Mutating a minibinder against cobyric acid synthase

A leucine in one of the target's loops meets both helices of the starting 64-residue minibinder, at a site built from strands and loops. The target is the GATase cobBQ-type domain of cobyric acid synthase from Saccharophagus degradans.

Target sequence: HLKIRVPVWQRISNHTDFDPLRLHPQVDFAFVGPGQSLEGADLIILPGTKNTIADLNFMRSQGWDTQLAKHLRYGGKVLGICGGLQMLGTALHDPHGIESPASSVNGLGYLDFETTFTQHKTLLNLQGELHINDKPVAISGYEIHAGLSTGPAFQRPIIYCEGQPEGCRSADDQIIATYWHGLFSQPSA

Starting binder: SKWKKVPDKLEDFFKDVAKELREKYLNDPNLSEEEKKEALKEIRQFEKEADEFVLMLRAIFQNQ

Co-folded model of the target and the binder:
């Protein structure tokens, strides 16, 4: 059984719709809410967020940062999406108070990049092709974020979309991160 | 490695989730026809996003 755990930030309103479908022969999938544990997962997905700094603080208040560190020490995998990607870097800077009072906070520190929040959101419609087993597959999607992430980690992208590198991964491949919008990318979507 | 099978396992899982959600809402006697239509629209959006997520994972893991 593949155990997948997705922490739920307090701003996620309708995550409980998946709870009735927990009986699956190959996948043990659960959202993890306040007071619950991330322990025992094979894969932790850090989902998107509307307020990355506030939700990182919430994650730390639940002890999930410590549980994530233990998960990684035991060989577990992590996928960070959008705001979840931003949490995985070394620092988050909000000099204009976009998400909170103007501040800088340490990230989780697993990927060598920093994020600076800006007053302008990046909105890109992604149209193109992925190549799976040398066959093109048409895709669409969105890249939406209020911030610029820069650092050496992006020298190791996870995929290419229309020849453009996207995402990053840790040196040991335990951590994969992307800005590609879709499932898990935005809690209110 | 077990990671090679992850996209297929998640594809099957998401299909089962969508099937159960459709059965739940189609069989709910307390929902109006308009509420059922909105639920089906949300389920179709979930299916689209799940399919795209699985395609992304296949691209990531195709050479793992």
């Amino acid at each position: 059984h593949l155990k997948i755990r997705v922490p739920v930030w307090q701003r996620i309103s309708n995550h409980t719709d998946f709870d009735p479908l927990r009986l699956h022969p190959q996948v043990d999938f659960a959202f993890v809410g306040p007071g619950q544990s991330l322990e025992g997962a094979d894969l932790i997905i850090l989902p998107g967020t509307k307020n990355t700094i506030a939700d990182l603080n919430f994650m730390r208040s639940q002890g999930w940062d410590t549980q994530l560190a233990k998960h990684l020490r035991y060989g577990g995998k992590v996928l960070g999406i959008c705001g979840g990607l931003q949490m995985l870097g070394t620092a988050l800077h909000d000099p204009h108070g976009i998400e909170s009072p103007a501040s800088s906070v340490n990230g989780l520190g697993y990927l060598d990049f920093e994020t600076t929040f800006t007053q302008h959101k990046t909105l890109l419609n992604l149209q193109g092709e992925l190549h799976i087993n040398d066959k093109p597959v048409a895709i669409s999607g969105y890249e939406i974020h209020a911030g610029l992430s820069t650092g050496p980690a992006f020298q190791r992208p996870i995929i290419y979309c229309e020849g453009q590198p996207e995402g990053c991964r840790s040196a040991d491949d335990q951590i994969i991160a992307t800005y590609w919008h879709g499932l898990f990318s935005q809690p209110s979507a | 490695s077990k990671w090679k099978k992850v996209p297929d396992k998640l594809e099957d899982f998401f299909k089962d989730v969508a099937k159960e959600l459709r059965e739940k809402y189609l069989n709910d006697p307390n929902l109006s026809e308009e509420e059922k239509k909105e639920a089906l629209k949300e389920i179709r959006q979930f299916e689209k996003e799940a399919d795209e997520f699985v395609l992304m994972l296949r691209a990531i893991f195709q050479n793992q």

Nothing here is measured in a lab: the structures are predicted, and each effect is judged from the computed interface. Each mutant is made from and compared with the reference, the best design so far. Mutations are in the binder, and the partners they touch are in the target.

Q: A59, on helix 2, rests against target L130. What does A59E do?

A: It is computed to be neutral and is not kept. E59 forms a salt bridge with target R169, perhaps an even trade for the nonpolar contact.

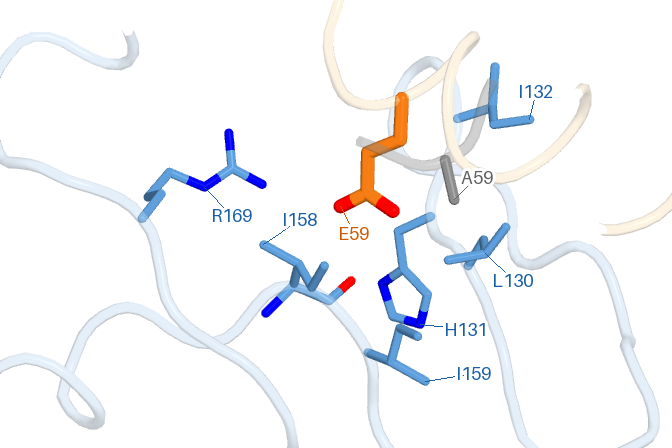
A59E near target L130, H131, I132, I158, I159 and R169, with the old side chain gray, the new one orange and target residues blue. Each close-up shows one of several predicted models, with close polar atoms joined by dashes; the text counts only contacts that most of the models share.

Q: K9, on helix 1, touches target Q26, while I60, on helix 2, meets I158, I159 and I176. How does K9T+I60E fare?

A: The pair is computed to be strongly unfavorable. The binder can no longer be placed reliably. Burying a charge among isoleucines is a likely cause, though neither mutation is tested alone.

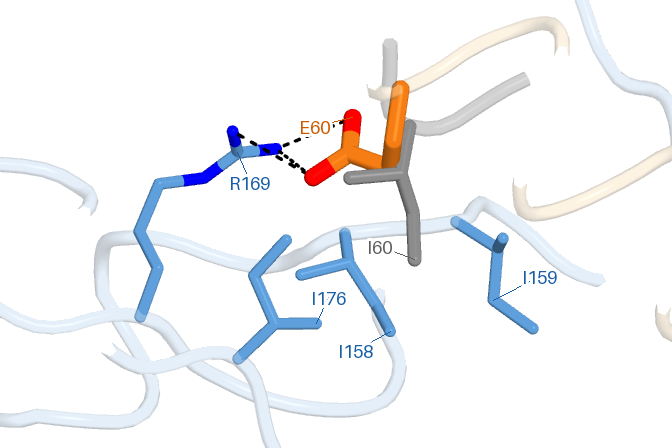
I60E with target I158, I159, R169 and I176.

Q: Q62, late in helix 2, hydrogen-bonds to the backbone of target H131 and N133. What follows from Q62L?

A: The computed effect is probably unfavorable. L62 finds no lasting partner, presumably because its side chain cannot make those hydrogen bonds.

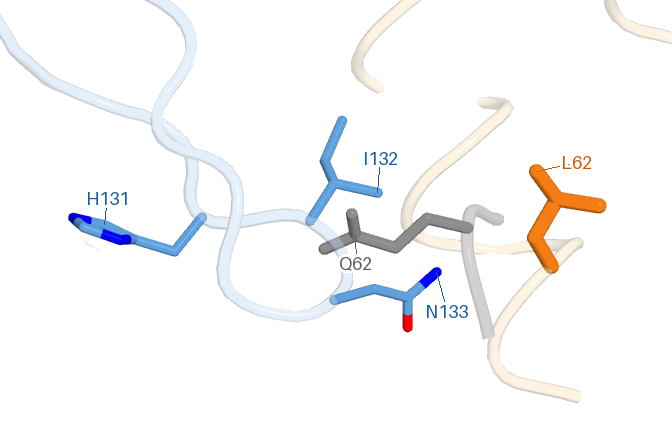
Q62L with target H131, I132 and N133.

Q: V17, on helix 1, contacts target F18 and L21, and M56, on helix 2, contacts T178 and W180. What about V17M+M56L?

A: This mutant is computed to be unfavorable. M17 keeps the same partners, while L56 touches target I159 instead. Branched leucine may lack methionine's reach, but either mutation could be responsible.

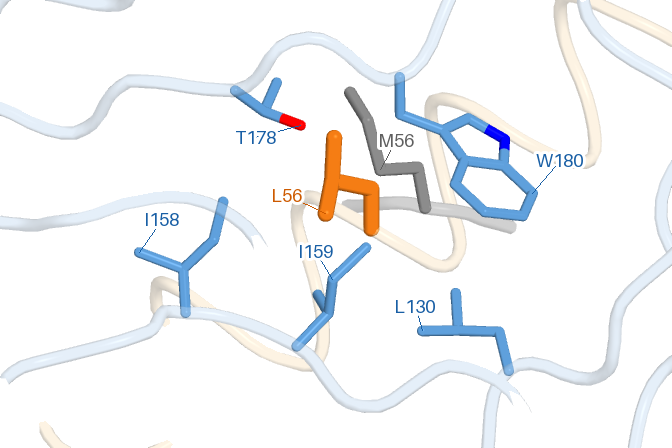
M56L with target L130, I158, I159, T178 and W180.

Q: W3, early in helix 1, lies against target L43 and K77. How does W3F compare?

A: Little change is computed, so W3 stays. F3 touches target D42 and K77, suggesting that a smaller aromatic ring can do similar work.

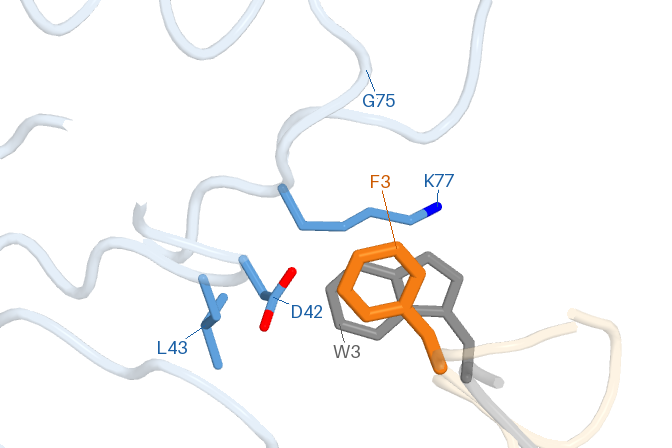
W3F with target D42, L43, G75 and K77.

Q: V17 meets target F18 and L21, and L55, on helix 2, meets V137. What comes of V17W+L55F?

A: Together they are computed to be neutral, and neither is retained. W17 reaches target F18, F29 and F31, and F55 spreads over G128, E129, L130 and I139. Contacts lost by binder F46, R58 and A59 may cancel these gains.

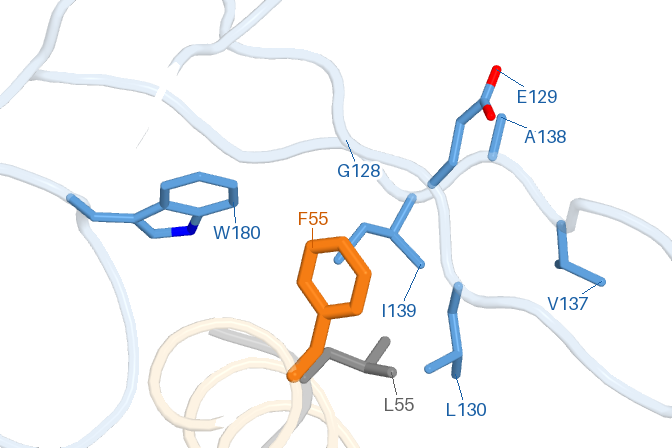
L55F with target G128, E129, L130, V137, A138, I139 and W180.

Q: With W3 still against target L43 and K77, what does W3A do?

A: It is computed to be highly unfavorable. No dependable binding arrangement emerges. Since phenylalanine is tolerated, this position seems to need a broad packing surface that alanine's methyl group cannot supply.

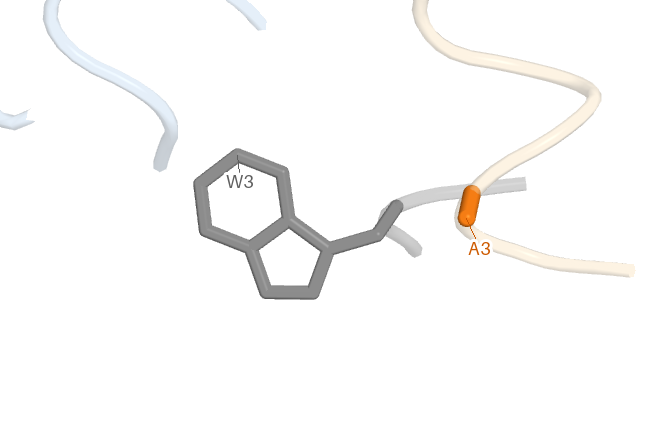
W3A, with the previous binder overlaid on the new pose.

Q: Binder L21, on helix 1, grazes target D17, while E38, on helix 2, has no regular partner. How does L21M+E38Q fare?

A: The computed result is unfavorable. M21 touches target T16, Q38 remains without a partner, and binder F13 and D16 lose their hold on target H24. That loss may matter, but cannot be assigned to either mutation.

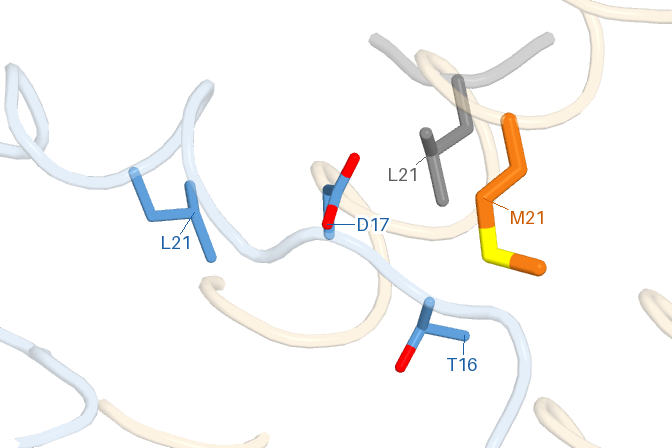
Binder L21M with target T16, D17 and L21.

Q: K9 touches target Q26, and M56 touches T178 and W180. What follows from K9L+M56F?

A: This pair is computed to be strongly favorable and becomes the reference. The binder shifts, L9 adds target L2 to its Q26 contact, and F56 settles among L79, I132, I158 and W180. The ring plausibly fills this hydrophobic pocket while leucine extends the nonpolar face of helix 1, though their separate shares are unknown.

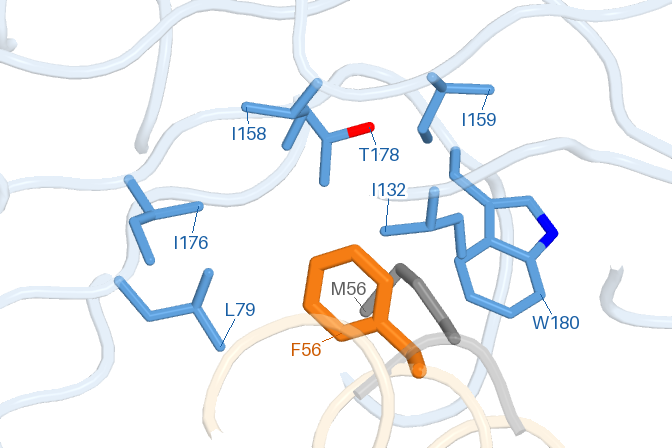
M56F with target L79, I132, I158, I159, I176, T178 and W180.

Q: L10, on helix 1, leans on target I4. What about L10M?

A: The mutation is computed to be favorable and is carried forward. M10 still meets I4, so its immediate contact does not explain the gain. Its flexibility may help helix 2 settle, where binder L55, F56 and A59 pick up target I139, I159 and L130, respectively, although other contacts are lost.

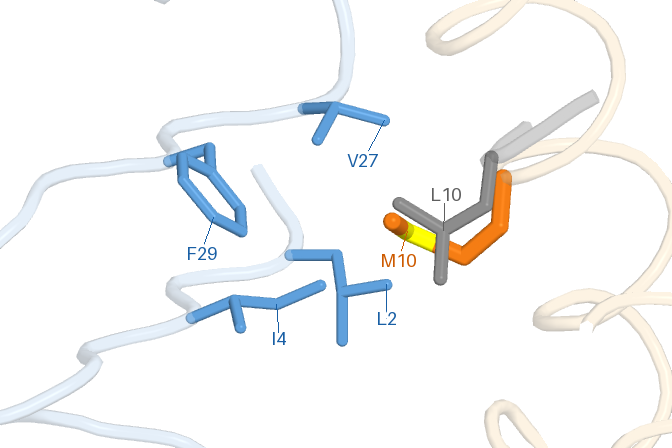
L10M with target L2, I4, V27 and F29.

Q: L55 now contacts target V137 and I139. What does L55E do?

A: It is computed to be unfavorable, with some doubt. E55 only brushes V137, and binder Q62 loses its hydrogen bonds to the target backbone. A carboxylate likely suits this nonpolar patch poorly.

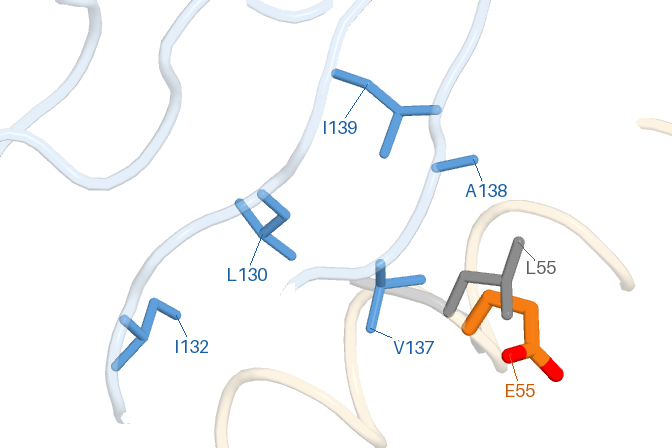
L55E with target L130, I132, V137, A138 and I139.

Q: E20, on helix 1, touches target L23, while E42, on helix 2, makes no consistent contact. How does E20Q+E42M compare?

A: It is computed to be about level with the reference, which stays. Q20 lies against target L21 and R22 and hydrogen-bonds to the R22 backbone, while M42 finds no partner. The contacts do not explain why the new bond brings no gain.

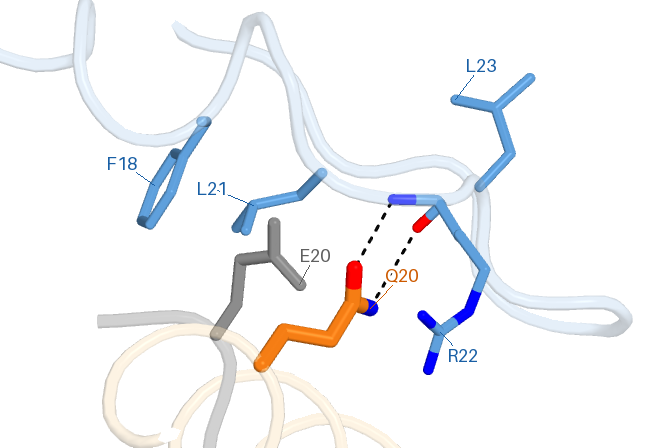
E20Q with target F18, L21, R22 and L23.

Q: E52, on helix 2, rests on target I139. What comes of E52N?

A: An unfavorable effect is computed. N52 keeps I139 and hydrogen-bonds to the backbone of target S140, but binder L55 loses I139 and F56 trades L79 for other partners. Disturbed packing nearby may outweigh the added bond.

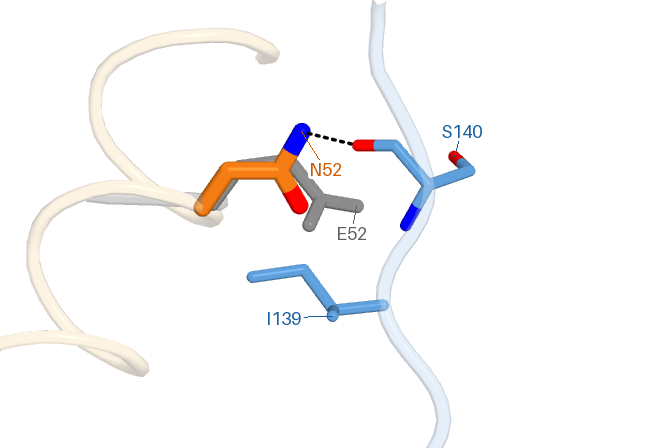
E52N with target I139 and S140.

Q: E20 still touches target L23. How does E20Q fare alone?

A: It is computed to be slightly favorable and joins the reference. Q20 again meets target L21 and R22, bonding to the R22 backbone. An amide can donate a hydrogen bond where a carboxylate cannot, a small benefit that E42M may have masked earlier.

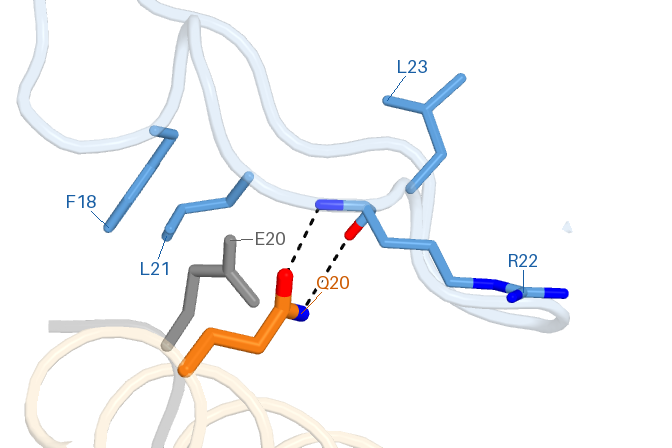
E20Q beside target F18, L21, R22 and L23.

Q: M10 now sits among target L2, I4 and V27. What does M10W do?

A: The change is computed to be strongly unfavorable. The binder's placement becomes uncertain. A space that accepts leucine and methionine is probably too tight for a rigid indole.

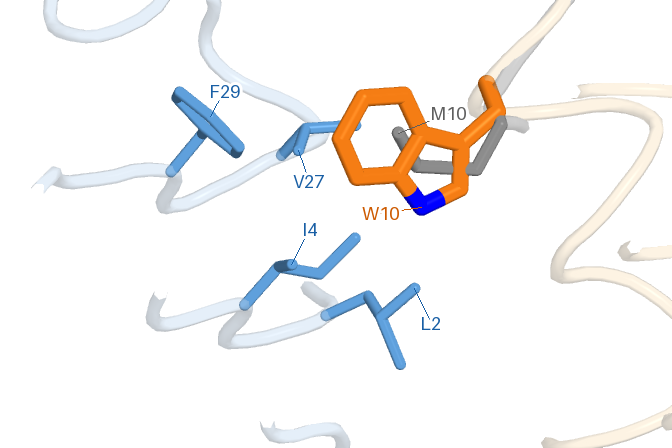
M10W with target L2, I4, V27 and F29.

The best design carries K9L+L10M+E20Q+M56F and is computed to be far more favorable than the start.

Final binder: SKWKKVPDLMEDFFKDVAKQLREKYLNDPNLSEEEKKEALKEIRQFEKEADEFVLFLRAIFQNQ

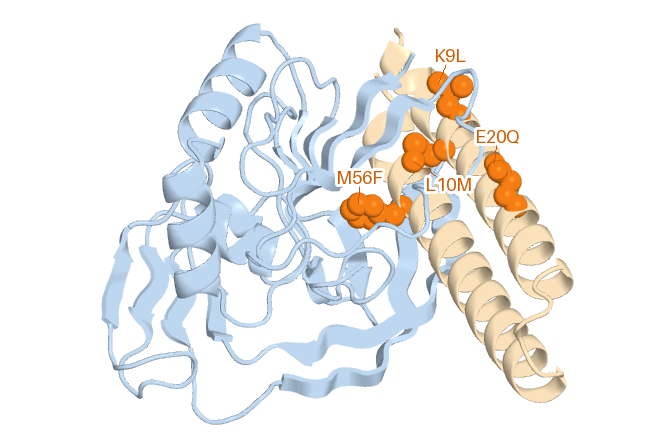
The final complex, with the target pale blue, the binder pale orange and side chains that differ from the start as orange spheres.

The predictions favor a broad hydrophobic face across both helices. On helix 1, that means an aromatic residue at position 3 against target K77 and flexible methionine at 10 among L2, I4 and V27. Leucine at 9 is favored together with phenylalanine at 56, which ends up among target L79, L130, I158, I159, I176 and T178. Position 55 probably needs to stay nonpolar. Binder F14, F46 and F53 cover L183, the target's loop leucine, though their importance is untested.

Among polar residues, the predictions favor glutamate over asparagine at 52, and glutamines that reach the target backbone, slightly at 20 and probably at 62. They argue against alanine at 3, tryptophan at 10 and, less certainly, negative charge at 55 or 60.